The target was an S24 family peptidase from Piscirickettsia salmonis, with the following sequence: MRYVWSNAKNVTNKCFATEQKDSSMSPIIPIDSLLIIDPSKEARDGDYILLLVGKNILLRRYLDAGDTKYYELLNPKFDGIKKEMTKKNRILGVTISVELKL

The site consisted of several strands and their adjoining loops, presenting both hydrophobic and charged side chains. The starting design was a 65-residue minibinder: MLEEELLKVVEQESNYWYPLPHEKRGDKLIYNQLVFYKDKAYMVTVEEDPKTGKKKVIGDRDLTQ

The two are predicted to dock like this:
Amino acid sequence: MRYVWSNAKNVTNKCFATEQKDSSMSPIIPIDSLLIIDPSKEARDGDYILLLVGKNILLRRYLDAGDTKYYELLNPKFDGIKKEMTKKNRILGVTISVELKL
Amino acid sequence: MLEEELLKVVEQESNYWYPLPHEKRGDKLIYNQLVFYKDKAYMVTVEEDPKTGKKKVIGDRDLTQ
């Protein structure tokens, strides 16, 4: 499929699509899931965010505990599931739609 | 110059990229694409002729700052 069309009502001209490529969010968000990302949206507790960590672009769940913010992966088979965010971690956008490839 | 380098990345990633068009300018489709280039994540705005597949970078935004 060359072009993606979404029925999500909150998709704007500032959004982009990308694909989940690893198992870090499996099985909740499987590999090959289509992600629609809004970079203009402010992240809130529990949002799924596209995050830059070093040179890696990762999908994570955002946790806001007030004074401290964390990101976590949802696959329990991984070590280091939850990590404190630092100033070097950049939120690239908030996931507004996840669409499964069947 | 930056546009030319970003365009090269856009063209290289066509196998795994899912354009989500949000605007039509005449016969052209406009969409945003995430591009990682020289340690920065850009949102690149692409204008594409769907008849030929020819692409042009018409905007970019550094999402890392």

Its first strand ran alongside the target's Tyr3 and Val4, while its other strands and C-terminal loop reached the target's Phe16, Pro39, Ile57 and Leu92. All structures and binding changes described here were computed, and none was measured in the laboratory. Each step introduced mutations into the running best, which was initially the starting design.

The first step put arginine in place of Leu34 and asparagine in place of Glu48, and the variant looked like a worse binder in prediction. It could not be positioned reliably on the target. Leu34, in the binder's second strand, had rested against the target's Phe16 and Ile57, an unpromising setting for a charge. Glu48, in the third strand, had formed a salt bridge with the target's Arg2 that neutral asparagine could not reproduce.

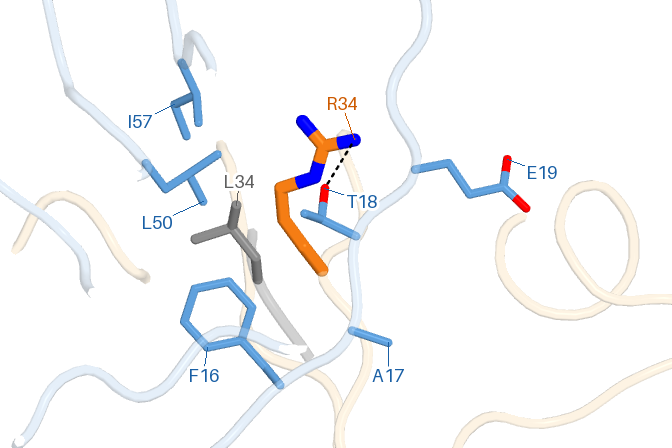
Arginine in place of Leu34 near the target's Phe16 and Ile57, with the old side chain gray, the new one orange and target residues blue. In every panel, a dashed line is a polar contact in that particular model; the text goes by what most predictions agree on, which may be fewer bonds.

With tyrosine in place of Leu63 and glutamine in place of Thr64, the binder lost much of its predicted affinity. In the C-terminal loop, Leu63 had nestled among the target's Phe16, Pro39 and Leu92, while Thr64 touched the target's Leu52 and made a backbone hydrogen bond to its Arg90. No dependable complex emerged, perhaps because the larger side chains crowded this patch.

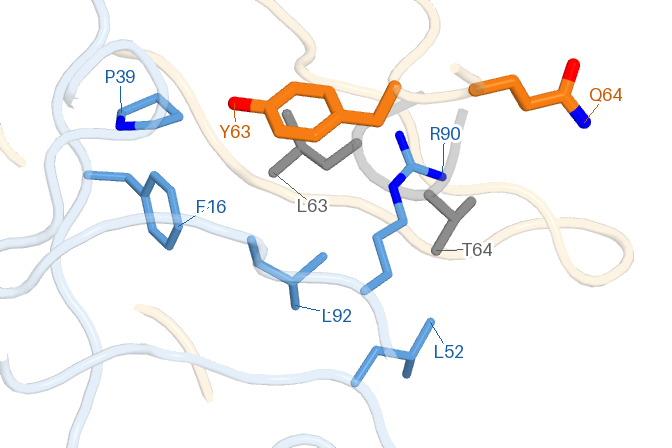
Tyrosine in place of Leu63 and glutamine in place of Thr64, with the target's Phe16, Pro39, Leu52, Arg90 and Leu92.

Leucine in place of Tyr18 and glutamine in place of Leu63 were modeled next, and appeared to impair binding. In the first strand, leucine kept the contact with the target's Val4 and added its Ala17, Thr18 and Glu19, including a backbone hydrogen bond to Ala17. Glutamine, however, left the target's Phe16 and Leu92 and only grazed its Pro39. The loss of hydrophobic packing in the loop may have outweighed the gains along the strand.

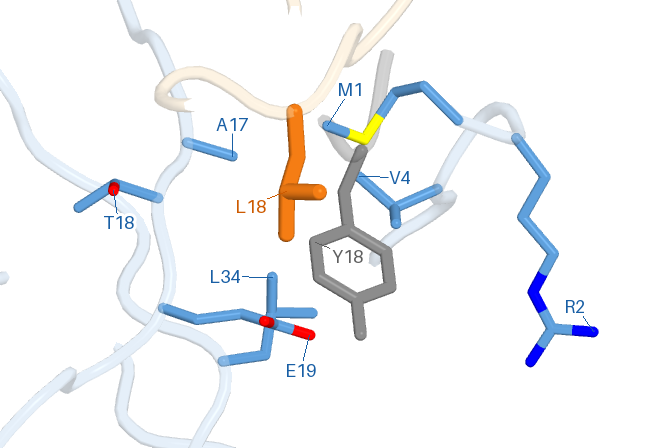
Leucine in place of Tyr18, with the target's Val4, Ala17, Thr18 and Glu19.

For the variant with aspartate in place of both Pro21 and Glu48, predicted affinity fell steeply. Pro21, in the first strand, had lain against the target's Tyr3 and Trp5, aromatic rings that offer little to a carboxylate. Aspartate at position 48 preserved the charge but shortened its reach toward the target's Arg2. The binding geometry was too uncertain to separate these explanations.

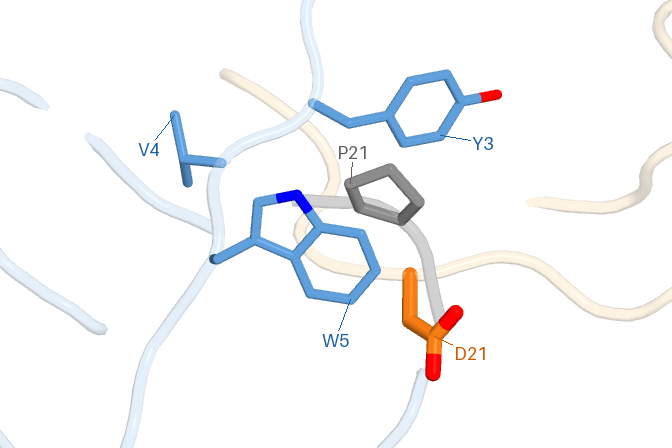
Aspartate in place of Pro21, with the target's Tyr3, Val4 and Trp5.

Methionine in place of Tyr16 and isoleucine in place of Leu20 left a much weaker predicted binder, with no trustworthy placement. Tyr16, in a loop, had scarcely met the target, whereas Leu20, in the first strand, had contacted the target's Val4, Trp5, Ser6 and Ile36. Isoleucine is just as hydrophobic but branches nearer the backbone, so shape may have mattered, although a contribution from methionine could not be excluded.

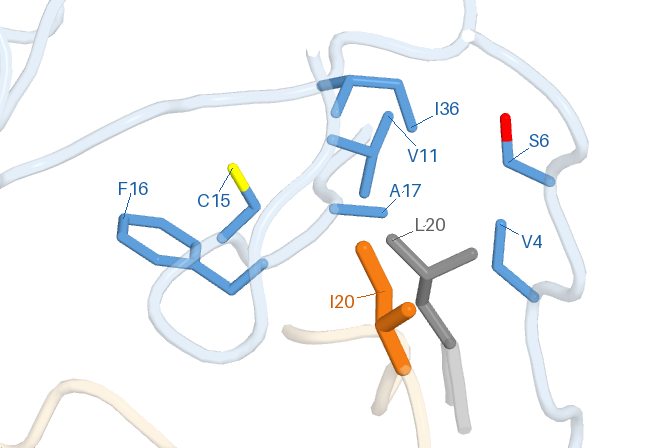
Isoleucine in place of Leu20, with the target's Val4, Ser6 and Ile36.

The variant with isoleucine in place of Tyr18 and glutamine in place of Asp39 was expected to bind less well than the running best. Isoleucine added contacts with the target's Glu19 and Leu34, but glutamine, in a loop, gave up the salt bridge to the target's Lys55. The binder's Leu63 also slipped off the target's Phe16. Again, broader contact at position 18 did not appear to offset losses elsewhere.

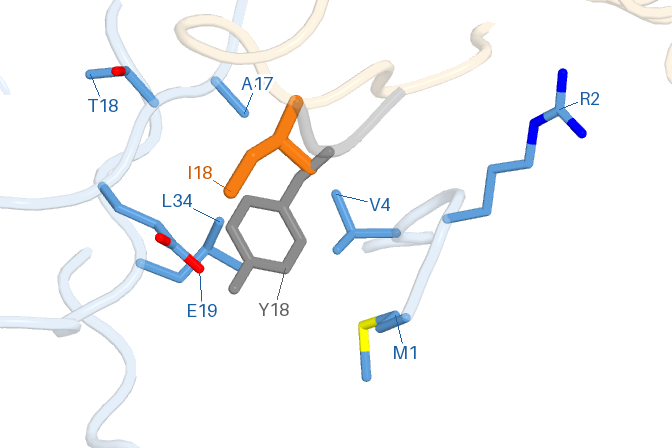
Isoleucine in place of Tyr18, with the target's Val4, Glu19 and Leu34.

Given valine in place of Leu34 and arginine in place of Phe36, the binder lost predicted affinity, and its position became uncertain. Both second-strand residues had leaned on the target's Ile57. Valine may have been too short to maintain the packing, while arginine would have brought positive charge beside the target's Lys55, which Phe36 had touched.

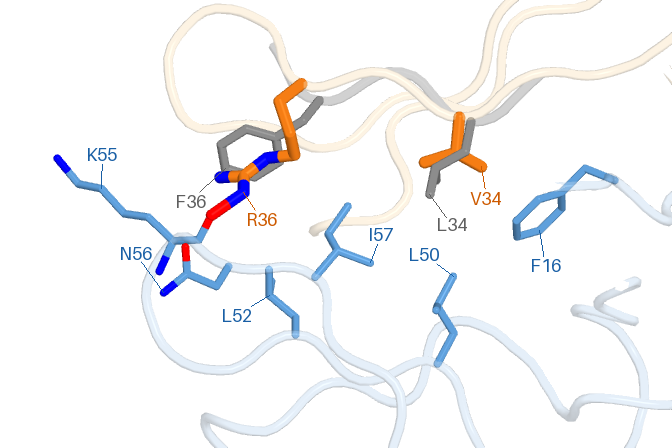
Valine in place of Leu34 and arginine in place of Phe36, with the target's Phe16, Lys55 and Ile57.

Lysine in place of Asn15 and serine in place of Trp17 appeared to enhance binding in the model. Loop position 15 had no lasting target contact before or after, and serine lost the packing that tryptophan had made from the first strand onto the target's Ala17 and Thr18. The contacts therefore did not explain the gain. Both mutations were carried forward.

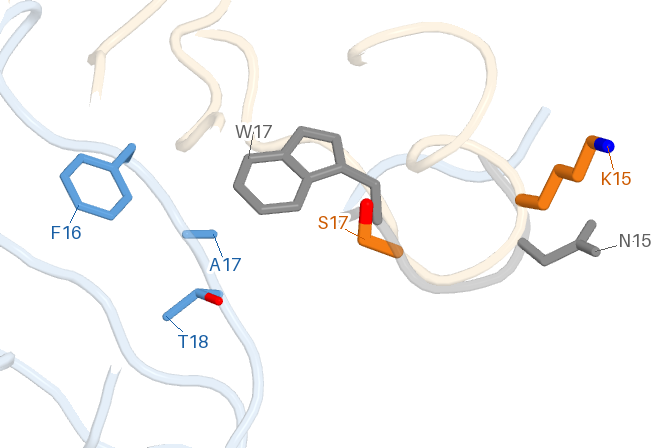
Lysine in place of Asn15 and serine in place of Trp17, with the target's Phe16, Ala17 and Thr18.

With aspartate in place of Leu20 and glutamate in place of the binder's Lys55, predicted affinity dropped sharply, and no reliable complex was obtained. The lysine, in the fourth strand, had only brushed the target's Met1. Leu20 had sat among the target's Val4, Trp5, Ala17 and Ile36, and the cost of burying a carboxylate there seemed the likelier cause.

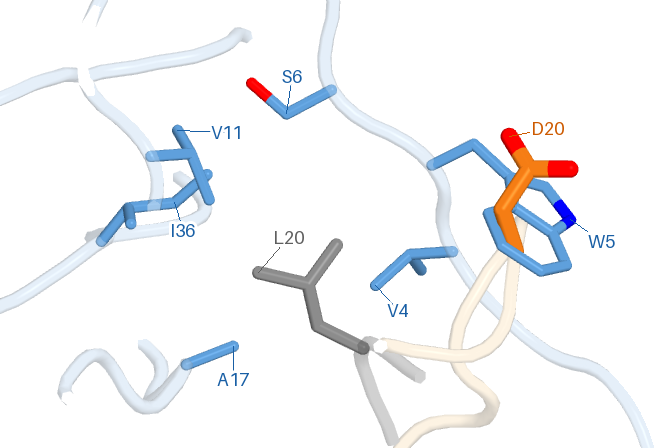
Aspartate in place of Leu20, laid onto the earlier design's pose, with the target's Val4, Trp5, Ala17 and Ile36.

Leucine in place of His22 and isoleucine in place of Pro50 made for a weaker binder in the calculation. Leucine, in the first strand, still met the target's Asn13, though without histidine's capacity for polar interactions. Isoleucine lost the contact that the loop proline had made with the target's Tyr3, and the binder's Leu20 parted from the target's Trp5. Removing proline may also have loosened the loop.

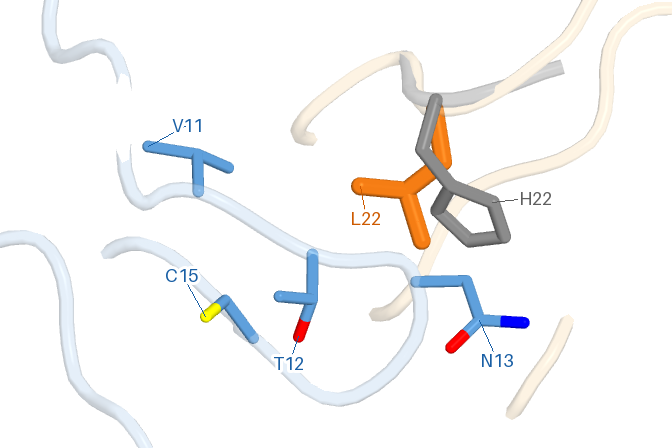
Leucine in place of His22, with the target's Val11, Thr12, Asn13 and Cys15.

The variant with methionine in place of Asn32 and aspartate in place of Phe36 looked like a far worse predicted binder, and could not be placed with confidence. From the second strand, Asn32 had hydrogen-bonded to the backbone of the target's Asn13 and Cys15, a role methionine cannot fill. Aspartate, for its part, removed a ring that had covered the target's Leu52, Lys55 and Ile57.

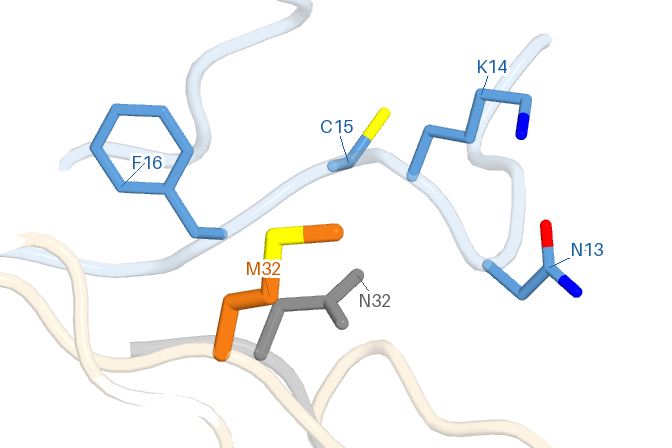
Methionine in place of Asn32, with the target's Asn13, Lys14, Cys15 and Phe16.

With glycine in place of Pro19 and valine in place of Pro21, the binder gained predicted affinity. Proline lacks the backbone amide hydrogen used in strand pairing, and both mutations supplied one. Gly19 kept the backbone hydrogen bond to the target's Val4 and added one to its Arg2. Val21 bonded to the same Val4 while packing against the target's Tyr3 and Trp5. The binder's Ser14 and Ser17 also paired with the backbone of the target's Met1 and Arg2, respectively. This longer stretch of shared sheet plausibly explained the gain, and both mutations were retained.

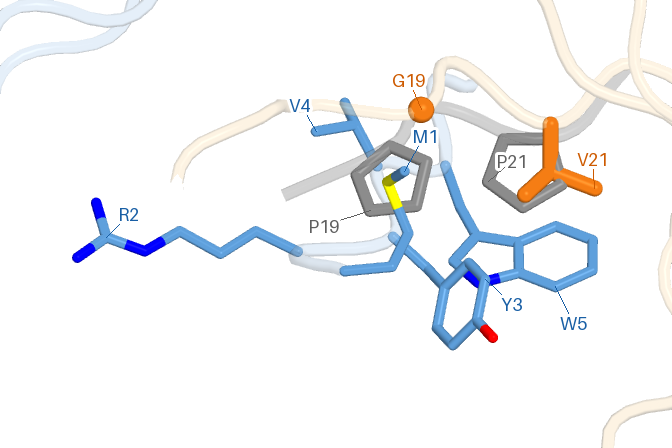
Glycine in place of Pro19 and valine in place of Pro21, alongside the target's Met1 through Trp5.

Isoleucine in place of Thr64 and arginine in place of Gln65 were predicted to impair binding. At the binder's C-terminus, isoleucine still touched the target's Leu52 and Arg90 but lost the backbone hydrogen bond to the latter. Arginine kept its own backbone bond to that residue, while adding a like charge nearby. Either change could have been responsible.

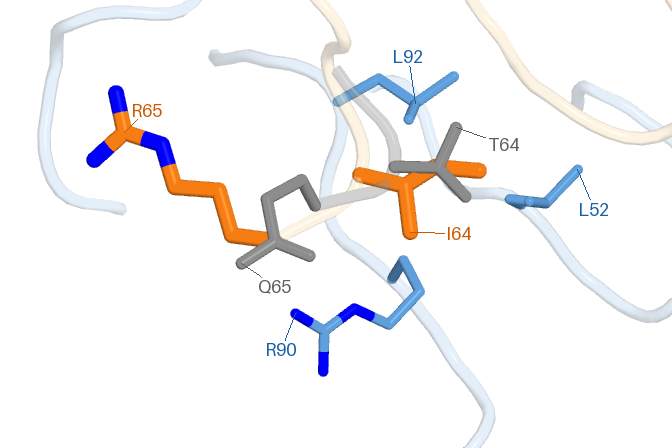
Isoleucine in place of Thr64 and arginine in place of Gln65, with the target's Leu52, Arg90 and Leu92.

With valine in place of Met43 and tyrosine in place of Asp60, predicted affinity went up. Valine, in the third strand, kept methionine's contact with the target's Phe16 but no longer reached its Lys14. Position 60, in the fourth strand, made no sustained target contact in either form. The contacts offered no explanation, although both new residues favor strands and may have steadied the binder's sheet. The pair entered the running best.

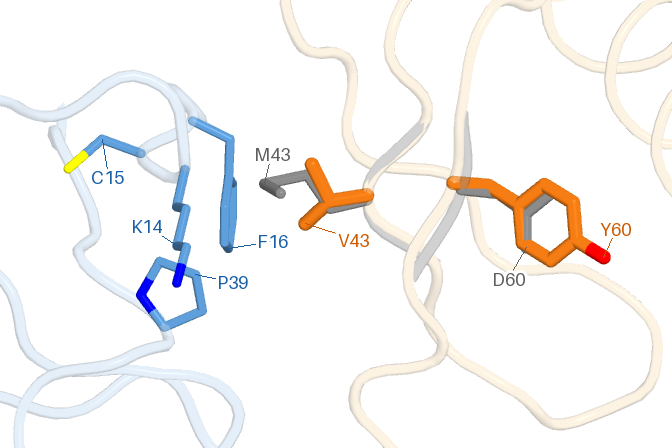
Valine in place of Met43 and tyrosine in place of Asp60, with the target's Lys14, Phe16 and Pro39.

Proline in place of Gly19 and phenylalanine in place of Tyr31 left the binder far weaker by prediction. The restored proline lost the backbone hydrogen bond to the target's Arg2, and the pairing made by the binder's Ser14 and Ser17 disappeared too. Phenylalanine, in the second strand, stayed on the target's Tyr3 but left its Met1. The result supported the importance of strand pairing without isolating it.

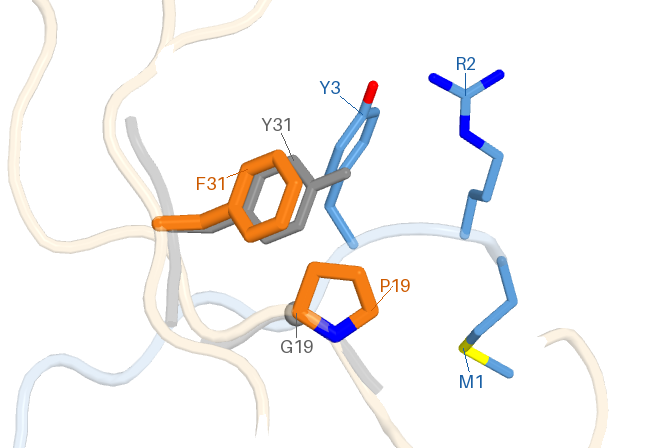
Proline in place of Gly19 and phenylalanine in place of Tyr31, with the target's Met1, Arg2 and Tyr3.

The variant with threonine in place of Asn32 and aspartate in place of Phe36 was predicted to bind about as well as the running best, and was not adopted. Threonine kept the hydrogen bond to the backbone of the target's Cys15 and the packing on its Phe16, losing the bond to its Asn13. Aspartate made only glancing contact with the target's Lys55 and Ile57. The ring at position 36 thus seemed dispensable here, which pointed to methionine as the earlier liability, although the binder had changed in between.

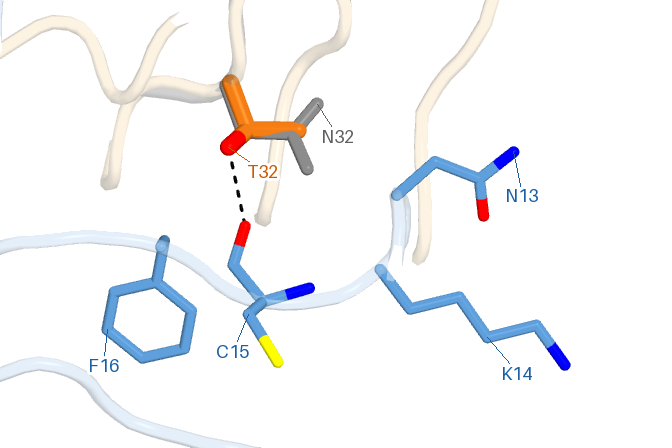
Threonine in place of Asn32, with the target's Asn13, Lys14, Cys15 and Phe16.

With leucine in place of Arg61 and tyrosine in place of Thr64, the binder lost affinity in the model. Leucine, in the fourth strand, removed a like charge near the target's Lys14 and touched its Pro39, but gave up a hydrogen bond to its Ser40. Tyrosine settled against the target's Arg90. The binder's Asp39 lost its salt bridge and its Ala41 left the target's Leu92, suggesting that this side of the interface had shifted.

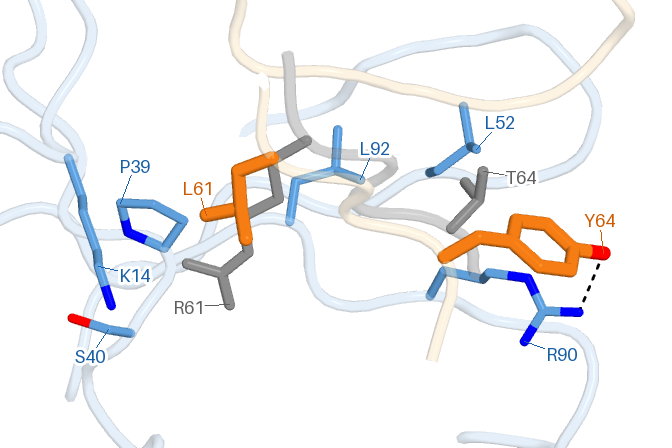
Leucine in place of Arg61 and tyrosine in place of Thr64, with the target's Lys14, Pro39, Ser40 and Arg90.

Tyrosine in place of Ser17 and methionine in place of Tyr31 appeared to impair modeled binding. The new tyrosine lost serine's backbone hydrogen bond to the target's Arg2, while methionine kept contact with the target's Tyr3 but not its Met1. The binder's Ser14 also came unpaired from that Met1. A bulky residue at position 17, the loss of Tyr31, or both may have frayed the end of the shared sheet.

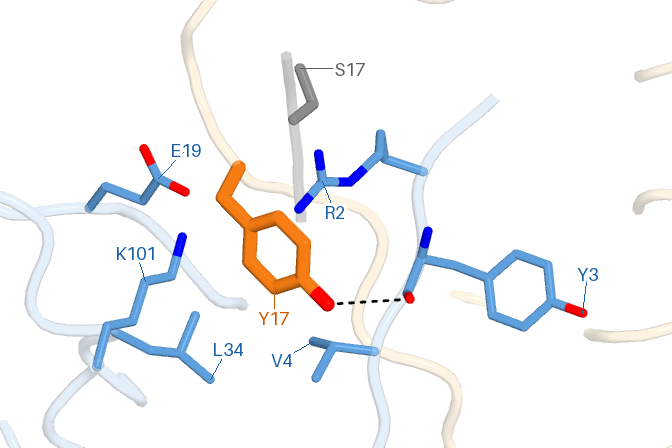
Tyrosine in place of Ser17, with the old binder laid onto the new pose, near the target's Arg2, Tyr3 and Val4.

The best design overall carried Lys15, Ser17, Gly19, Val21, Val43 and Tyr60. It was predicted to bind far better than the starting design, with a confidently modeled interface, and had this sequence: MLEEELLKVVEQESKYSYGLVHEKRGDKLIYNQLVFYKDKAYVVTVEEDPKTGKKKVIGYRDLTQ

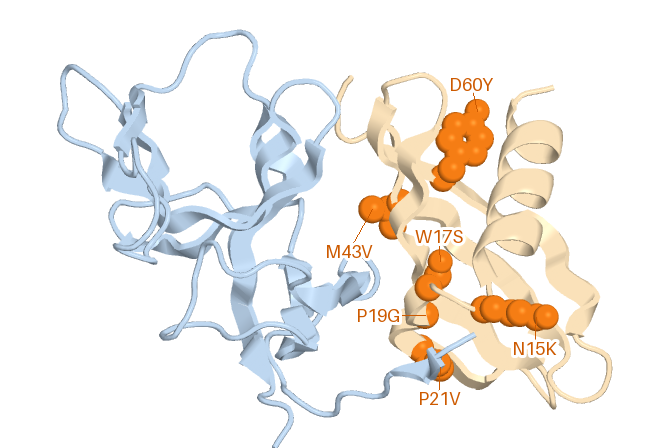
The final complex, with the target pale blue, the binder pale orange and side chains that differ from the start as orange spheres.

Taken together, the predictions favored a binder that paired its backbone with the target's Met1 through Val4, using a small residue at position 17, glycine at 19 and valine at 21, with Tyr31 packed alongside. They also favored hydrophobic side chains of suitable shape: Leu20 against the target's Val4 and Ile36, and Leu34, Val43 and Leu63 around the target's Phe16. The preferred polar groups were a compact hydrogen-bonding residue at position 32, facing the backbone of the target's Cys15, Asp39 opposite the target's Lys55, and Glu48 beside the target's Tyr3. The predictions argued against prolines in the pairing strand, charges in the hydrophobic patches and larger replacements for Thr64. Because every step combined mutations, these preferences for individual positions remained inferences.